# A helical minibinder against an MvaT/MvaU protein

An arginine stood out among the leucines and glutamates of the binding site, offering both a positive charge to pair with and a long aliphatic stem to lean against. It belonged to the target, a histone-like nucleoid-structuring protein of the MvaT/MvaU family from Pseudomonadaceae.

Target sequence: MSLLVEYRECEQALQELEARLAALSADGELKKELEFEGKLKELMDSYAFTPSKVLSVLNPDGVKIPSVERQRRERTTSVYKNPTTGEIVETRGPNNRILKAWKAQYGADVVKGWKQP

Starting binder: SMRERAERTLYRVRARAGRIAEHSRDPRERRLGTILHALAMDVLGNPRNKEVLRQDLHYGRLTRKVARFFGYRELARLARQFERAVRALLRA

Predicted complex (target, then binder):
């Protein structure tokens, strides 16, 4: 496929994507969520608040929301990013084959530092 | 579960696409980031609606195609992750 044809196909794809964004933005419920997210980010930035700080303000007694705590327990997967290759591994335990290979190649202490929050 | 992993992926895609939309110096890349962010939000708001999932999967594919053509490597990777997560939701 020629580069010119591919470019024109990408221009058409962009037009379709713009139309989809307009349709989504006009959807009342999604529009509310997009507007709220933007305003919340602006507000948090103006006070230098982290998401954790916002949660403490909204729940001052420190009571964990059960659905969030349940998701954490079900999401005991760890995510590692190899900064040399950019490769990402999502694993539930230390016995992941790719993670083991990285530990053998780079050292366990080095790979431990690649763990994402 | 497969559904929870897919939704977790979609939250990550939403966050990272949003950062691209806010911080990229390339106007086209910012616009594609805005679009992918909106697609991720739409799926997260409708994770069991097969029609929405199929529709937005199509637009995810278009996003990846455009991102690859213009060399937006992170955005293309995020779009691929979006597609995989949506396909997982379609199977769940």
């Amino acid at each position: 496929m020629s580069l010119l044809v591919e470019y024109r196909e990408c221009e058409q794809a962009l037009q379709e994507l713009e139309a989809r964004l307009a349709a989504l933005s006009a959807d009342g419920e999604l529009k509310k969520e997009l507007e709220f997210e933007g305003k919340l980010k602006e507000l948090m930035d103006s006070y230098a608040f982290t998401p954790s700080k916002v949660l403490s303000v909204l729940n001052p007694d420190g009571v964990k929301i059960p659905s969030v705590e349940r998701q954490r327990r079900e999401r005991t997967t760890s995510v590692y990013k190899n900064p040399t290759t950019g490769e990402i591994v999502e694993t539930r335990g230390p016995n992941n084959r790719i993670l083991k290979a990285w530990k053998a190649q780079y050292g366990a202490d080095v790979v431990k530092g690649w763990k994402q929050p | 579960s497969m559904r929870e992993r897919a939704e977790r992926t979609l939250y990550r895609v939403r966050a990272r696409a949003g950062r691209i939309a806010e911080h990229s110096r390339d106007p086209r890349e910012r616009r594609l980031g805005t679009i992918l962010h909106a697609l991720a939000m739409d799926v997260l708001g409708n994770p069991r609606n097969k029609e929405v999932l199929r529709q937005d999967l199509h637009y995810g594919r278009l996003t990846r195609k455009v991102a690859r053509f213009f060399g937006y490597r992170e955005l293309a990777r995020l779009a691929r992750q979006f597609e995989r997560a949506v396909r997982a939701l379609l199977r769940a």

That arginine, Arg20, formed salt bridges with the binder's Asp42 and Asp56 and a hydrogen bond with its Gln55. On either side, the binder's second and third helices covered a strip of target leucines. All structures and binding outcomes here came from computational prediction, and none was measured. Each trial modified the current lead, the best design up to that point, and was compared with it.

## The edges of the interface

Trial 1 made R5L in the binder's first helix, where Arg5 had no lasting contact with the target. Predicted affinity stayed about the same. The pose shifted, but the leucine found no partner either, and the starting design remained the current lead.

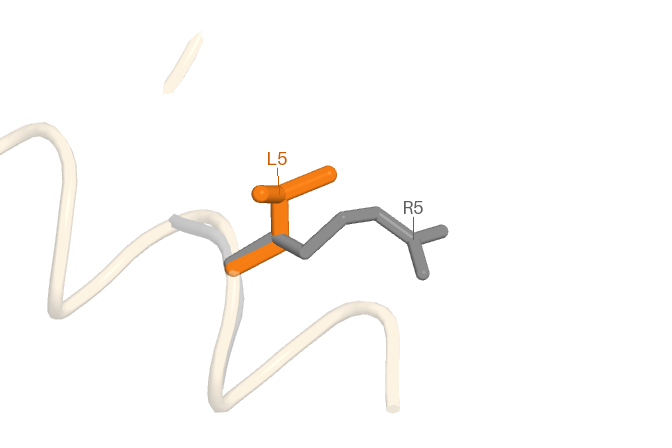
R5L, with the old binder laid onto the new pose and the old side chain gray and the new one orange; target residues, blue in close-ups, were too distant to draw. The close-ups each come from a single predicted structure, whose polar contacts are dashed; the text counts only contacts that most of the models share.

In trial 2, F69N replaced a third-helix ring that lay against the target's Leu3, Glu6, Tyr7 and Cys10. Predicted affinity decreased. Of those partners, asparagine kept only Cys10, and nearby contacts rearranged. A small polar amide was probably a poor substitute for a broad nonpolar face at this end of the target helix.

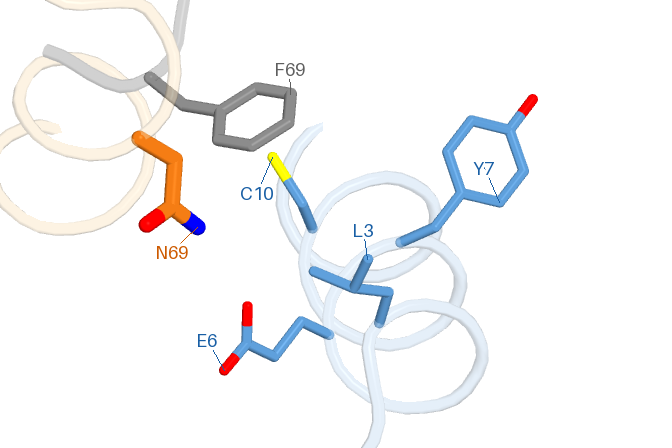
F69N beside target Leu3, Glu6, Tyr7 and Cys10.

Trial 3 introduced T34K in the second helix, where threonine rested on target Leu21. There was little change in predicted affinity. Lysine met the same leucine, presumably through its methylene groups, while the binder's His58 lost its hydrogen bond to target Glu16. The substitution was not kept.

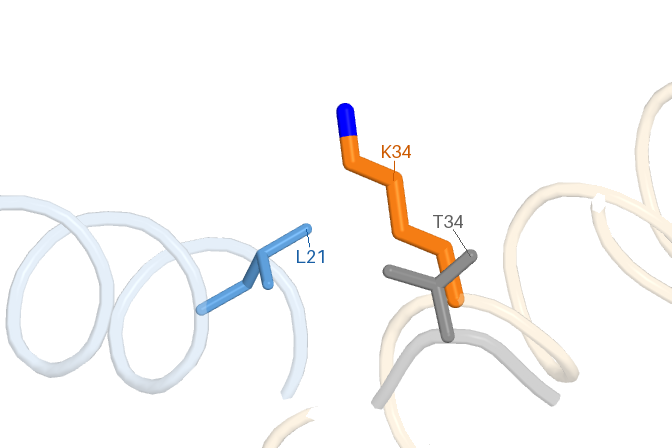
T34K beside target Leu21.

## The leucine patch and its surroundings

Trial 4 combined R31K, A38F and H58R. In the second helix, Arg31 had formed a salt bridge with target Glu18, and Ala38 had only grazed the target's Leu21, Leu24 and Leu30. In the third, His58 had hydrogen-bonded to target Glu16. Predicted affinity held level, so the current lead stayed. Lys31 preserved the bridge, Arg58 paired with Glu16, and Phe38 lay against target Leu21, Leu24 and Ser25. The contacts did not explain why the added packing brought no net gain.

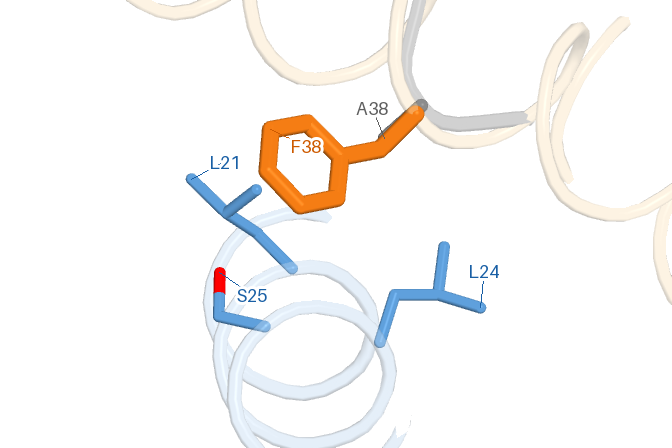
A38F with target Leu21, Leu24 and Ser25.

Trial 5 altered each helix, with R8M, H37R and F70R. Arg8 had sat against the like-charged target Arg75, His37 had hydrogen-bonded to target Glu37, and Phe70 had touched target Tyr7. The set left predicted affinity essentially unchanged and was dropped. Met8 had no stable partner, while Arg37 and Arg70 merely brushed target Leu34 and Leu14, respectively. Relief of charge repulsion may have offset the lost contacts, or none of them mattered much.

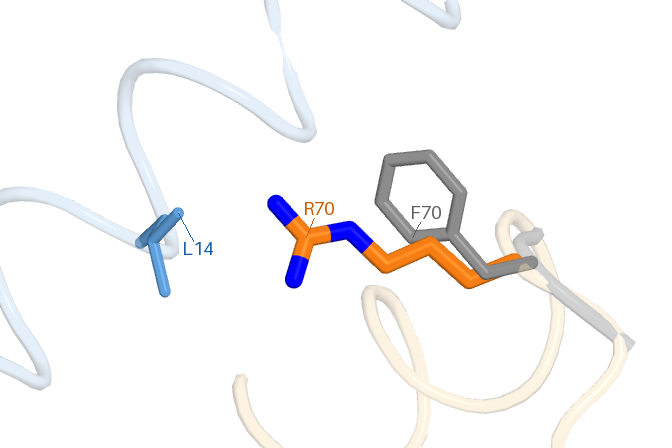
F70R near target Leu14, with the old binder laid onto the new pose.

Trial 6 made A38V alone, at the alanine that scarcely reached the target's leucine patch. Predicted affinity increased, and this variant became the current lead. Val38 settled against target Leu21, Leu24 and Leu34. Its branched side chain probably filled space that a methyl group had left open, burying more nonpolar surface.

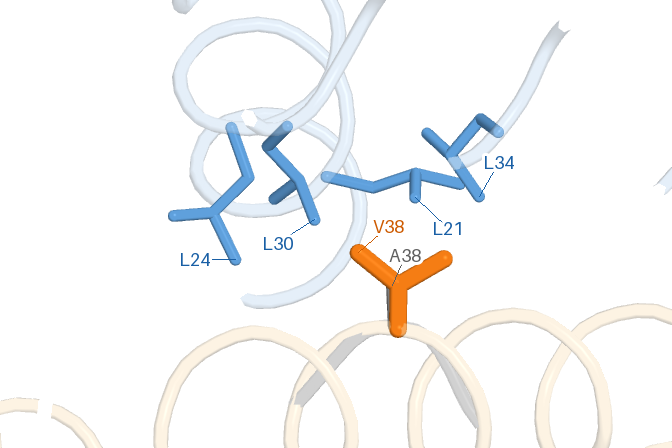
A38V among target Leu21, Leu24, Leu30 and Leu34, with the old binder laid onto the new pose.

Trial 7 brought together V38F, E51R and H58R. Val38 had occupied the leucine patch, Glu51 in the third helix had no regular partner, and His58 now only skimmed target Glu16. The result was a decrease in predicted affinity. Arg58 formed a salt bridge with Glu16, but Phe38 kept target Leu21 and Leu24 without reaching Leu34. The polar links from binder Glu22 to target Lys41 and from binder His37 to target Glu37 also disappeared. The ring may have pushed that flank apart, although its effect was not isolated.

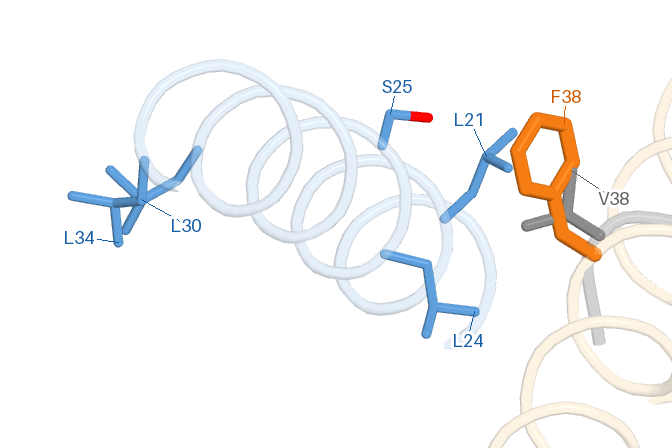
V38F with target Leu21, Leu24, Ser25, Leu30 and Leu34.

## The middle of the site, around target Leu17

In trial 8, Y59F removed the hydroxyl from a third-helix tyrosine lying over target Leu17 and Arg20. Predicted affinity hardly moved, and the current lead kept its tyrosine. Phenylalanine held the same partners and also touched target Glu16, suggesting that the hydroxyl contributed little.

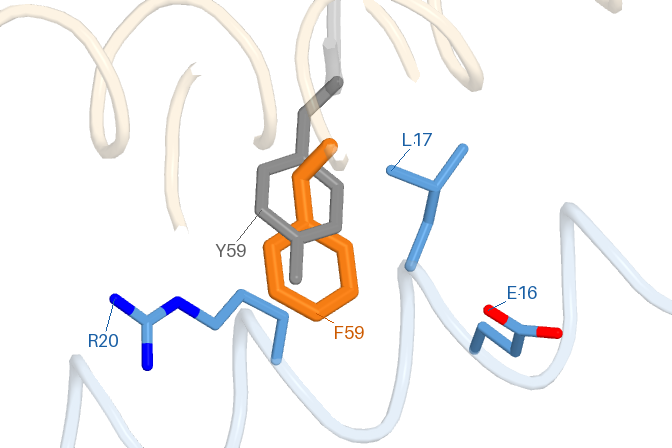
Y59F against target Glu16, Leu17 and Arg20.

Trial 9 made T63V one turn farther along, where threonine was just within reach of target Leu17. No appreciable change in predicted affinity followed. Valine, similar in shape but nonpolar, made firmer contact with Leu17, apparently adding too little buried surface to matter. It was not carried forward.

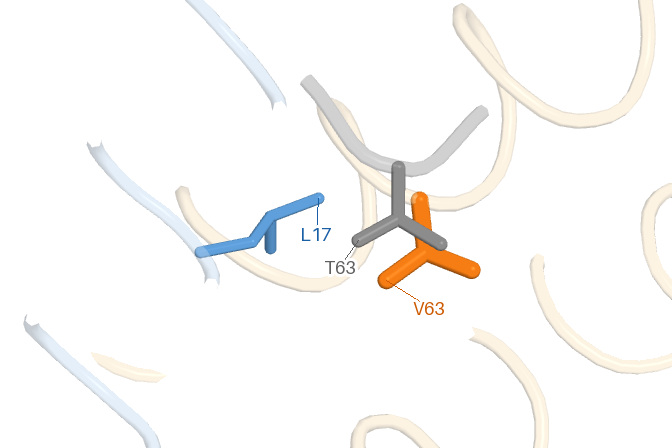
T63V next to target Leu17.

## The second helix and the charged flank

Trial 10 placed tryptophan, through V38W, where valine had met target Leu21, Leu24 and Leu34. This decreased predicted affinity. The indole touched Leu21, Leu24 and Ser25 but missed Leu34, and the binder's links to target Glu37 and Lys41 were lost, as in trial 7. Tryptophan was probably too bulky to fit while the flank held its existing arrangement.

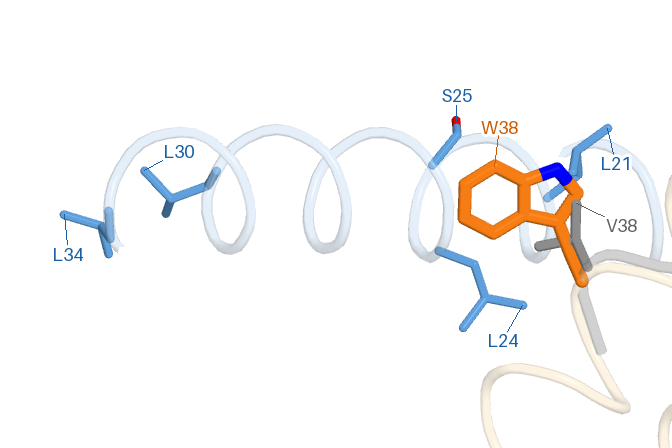
V38W with target Leu21, Leu24, Ser25, Leu30 and Leu34.

Trial 11 comprised V38K, M41K and R48Q. Alongside Val38 on the leucine patch, Met41 had covered target Leu30, Glu33 and Leu34, whereas the loop residue Arg48 had no persistent contact. Predicted affinity decreased relative to the current lead. Lys38 still reached target Leu21 and Leu24, but the binder's new Lys41 disengaged, and the polar links on the flank broke again. The cost of bringing charges onto a nonpolar patch was a likely cause, though no single substitution could be blamed.

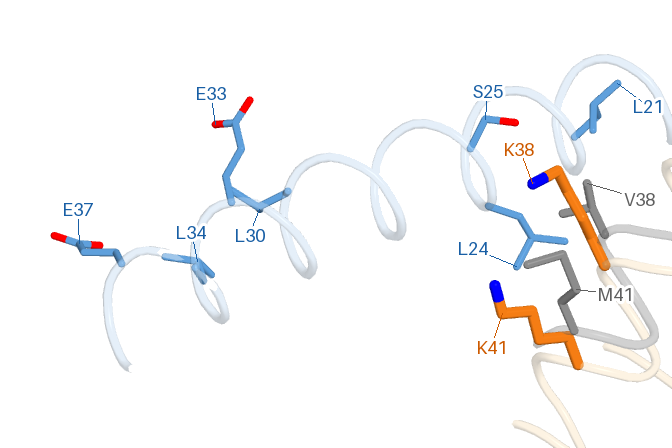
V38K and M41K facing target Leu21, Leu24, Leu30, Glu33 and Leu34.

Trial 12 made E7D, L39F and D42P. Glu7 in the first helix had no consistent partner, Leu39 had lightly touched target Arg20 and Leu24, and Asp42 had paired with Arg20 while contacting target Leu24 and Leu30. Together the substitutions decreased predicted affinity. Phe39 spread over target Leu17, Arg20, Leu21 and Leu24, but Pro42 retained only Leu30. Proline removed a salt bridge and, lacking a backbone amide hydrogen, may have distorted the helix enough to outweigh any benefit from the ring.

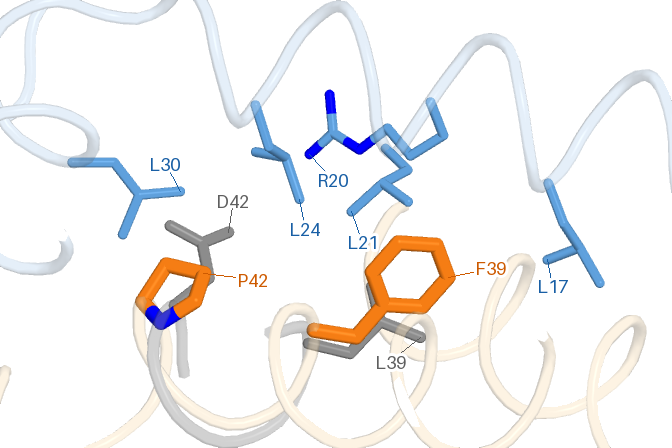
L39F and D42P with target Leu17, Arg20, Leu21, Leu24 and Leu30.

Trial 13 joined E4G, H37K and V38F. Glu4 in the first helix had made no lasting contact, His37 had hydrogen-bonded to target Glu37, and Val38 had rested on target Leu21, Leu24 and Leu34. Predicted affinity increased, and all three substitutions passed into the current lead. Phe38 now kept the valine's partners and added target Ser25 and Leu30. Lys37 formed a salt bridge with target Glu37 despite the nearby target Lys41, and binder Arg14 gained one with target Glu33.

Phenylalanine had brought no net gain in trials 4 and 7, both of which retained His37 and included H58R. A flexible lysine may have held the flank while allowing the ring to seat fully, but no variant separated the contributions.

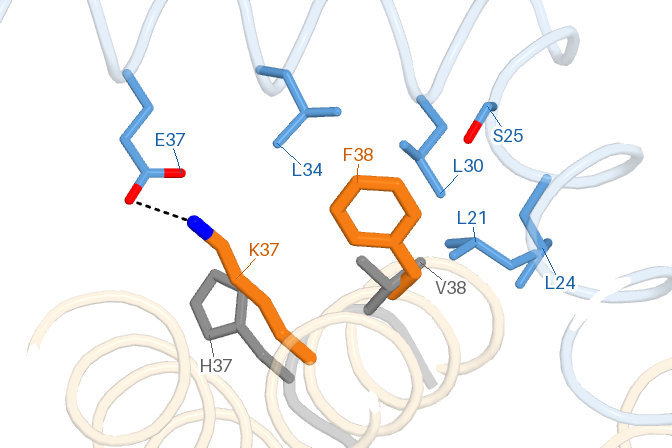
V38F and H37K with target Leu21, Leu24, Ser25, Leu30, Leu34 and Glu37.

## The third helix and the target's N-terminal stretch

Trial 14 combined D42Q, Y59F and F70W. Asp42 had bridged to target Arg20, Tyr59 had covered target Glu16, Leu17 and Arg20, and Phe70 by now only grazed target Tyr7 and Leu14. Predicted affinity was about unchanged, and the current lead stood. Gln42 hydrogen-bonded to Arg20 and kept contact with target Leu24, Phe59 retained the tyrosine's partners, and Trp70 leaned on Tyr7. A neutral polar residue thus seemed acceptable at position 42, perhaps because binder Asp56 still supplied a countercharge.

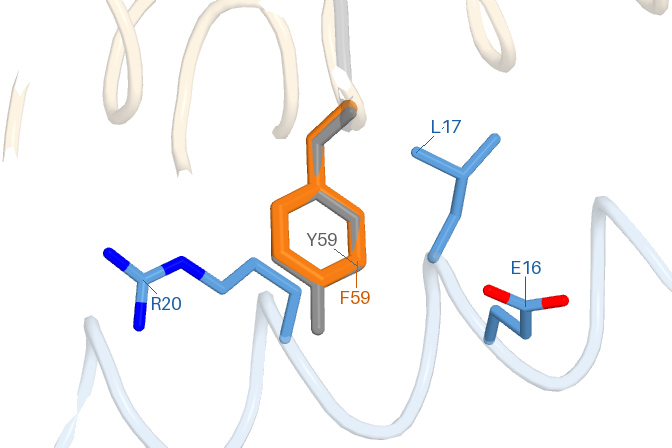
Y59F over target Glu16, Leu17 and Arg20.

In trial 15, F70Y added a hydroxyl to the ring that skirted target Tyr7 and Leu14. The variant roughly matched the current lead in predicted affinity and was not adopted. Tyrosine engaged those residues just as loosely, consistent with a tolerant position on the rim.

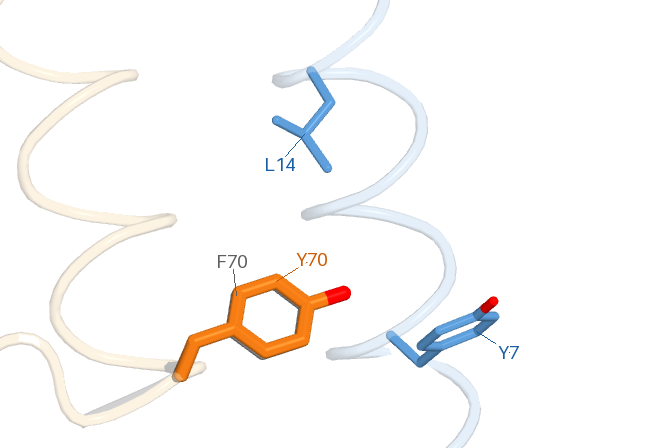
F70Y near target Tyr7 and Leu14.

Trial 16 introduced L39M, T63M and V66Y. Leu39 had made glancing contact with target Arg20 and Leu24, as had Thr63 with target Leu17, while Val66 had nestled against target Cys10 and Leu14. A decrease in predicted affinity followed. Met39 only brushed Leu24, Met63 pressed against Leu17, and Tyr66 kept the valine's partners. The contacts offered no clear explanation, though the larger third-helix side chains may have crowded the interface.

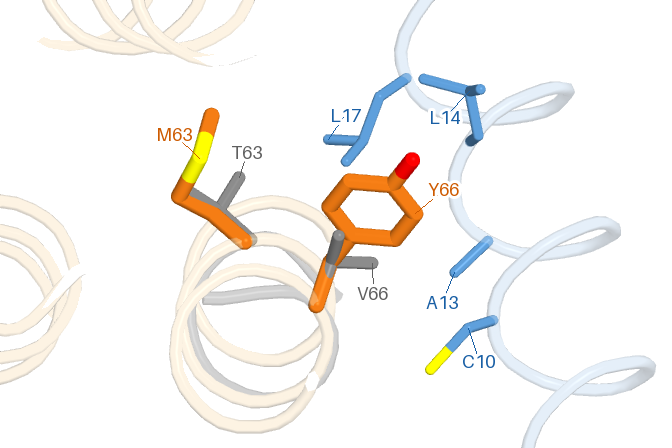
V66Y and T63M with target Cys10, Ala13, Leu14 and Leu17.

Trial 17 made V66W alone, replacing the valine that sat on target Cys10 and Leu14. Predicted affinity decreased sharply. Tryptophan touched target Cys10, Ala13 and Leu14 and even hydrogen-bonded to the Cys10 backbone, while binder Arg31 lost its packing against target Glu18. The helices probably approached too closely here to accommodate an indole, whatever new contacts it made.

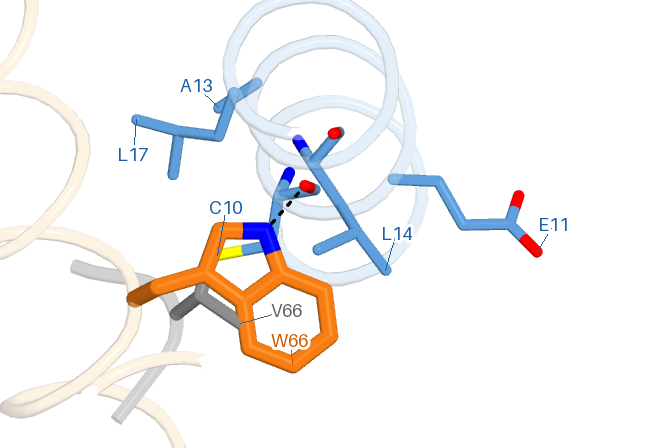
V66W with target Cys10, Glu11, Ala13, Leu14 and Leu17.

## The interface as a whole

The best design was that of trial 13. It differed from the start by E4G, H37K and A38F, the last reached by way of valine. Its predicted affinity was far higher than that of the starting binder, and its interface was modelled with confidence.

Final binder: SMRGRAERTLYRVRARAGRIAEHSRDPRERRLGTILKFLAMDVLGNPRNKEVLRQDLHYGRLTRKVARFFGYRELARLARQFERAVRALLRA

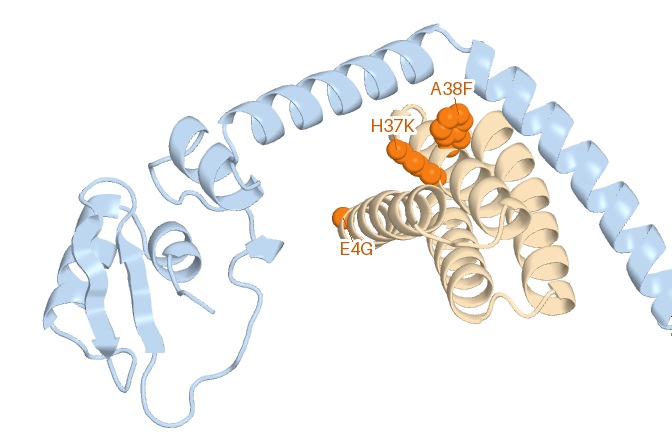
The final complex, with the target pale blue, the binder pale orange and the side chains that differ from the start as orange spheres.

The predictions favored nonpolar side chains sized to each part of the target's leucine-rich surface. At binder position 38, valine improved on alanine, and phenylalanine did better still only in the company of Lys37 and Gly4, with the lysine facing target Glu37. Position 69 favored an aromatic ring over a small amide, and position 66 a compact valine. The final interface also used Ile35, Met41, Tyr59 and Leu62 for packing, and Asp42, Gln55 and Asp56 as polar partners for target Arg20, although several of these were never varied.

The predictions disfavored tryptophan at binder position 38 and especially at 66. Combinations containing lysines at 38 and 41, proline at 42 or tyrosine at 66 also fared worse, whereas the substitutions tried at 5, 34, 59 and 70 made little difference. Extra contacts alone were an unreliable guide: predicted affinity increased when the binder covered the leucine patch out to target Leu34 while keeping its polar links to target Glu37 and Lys41.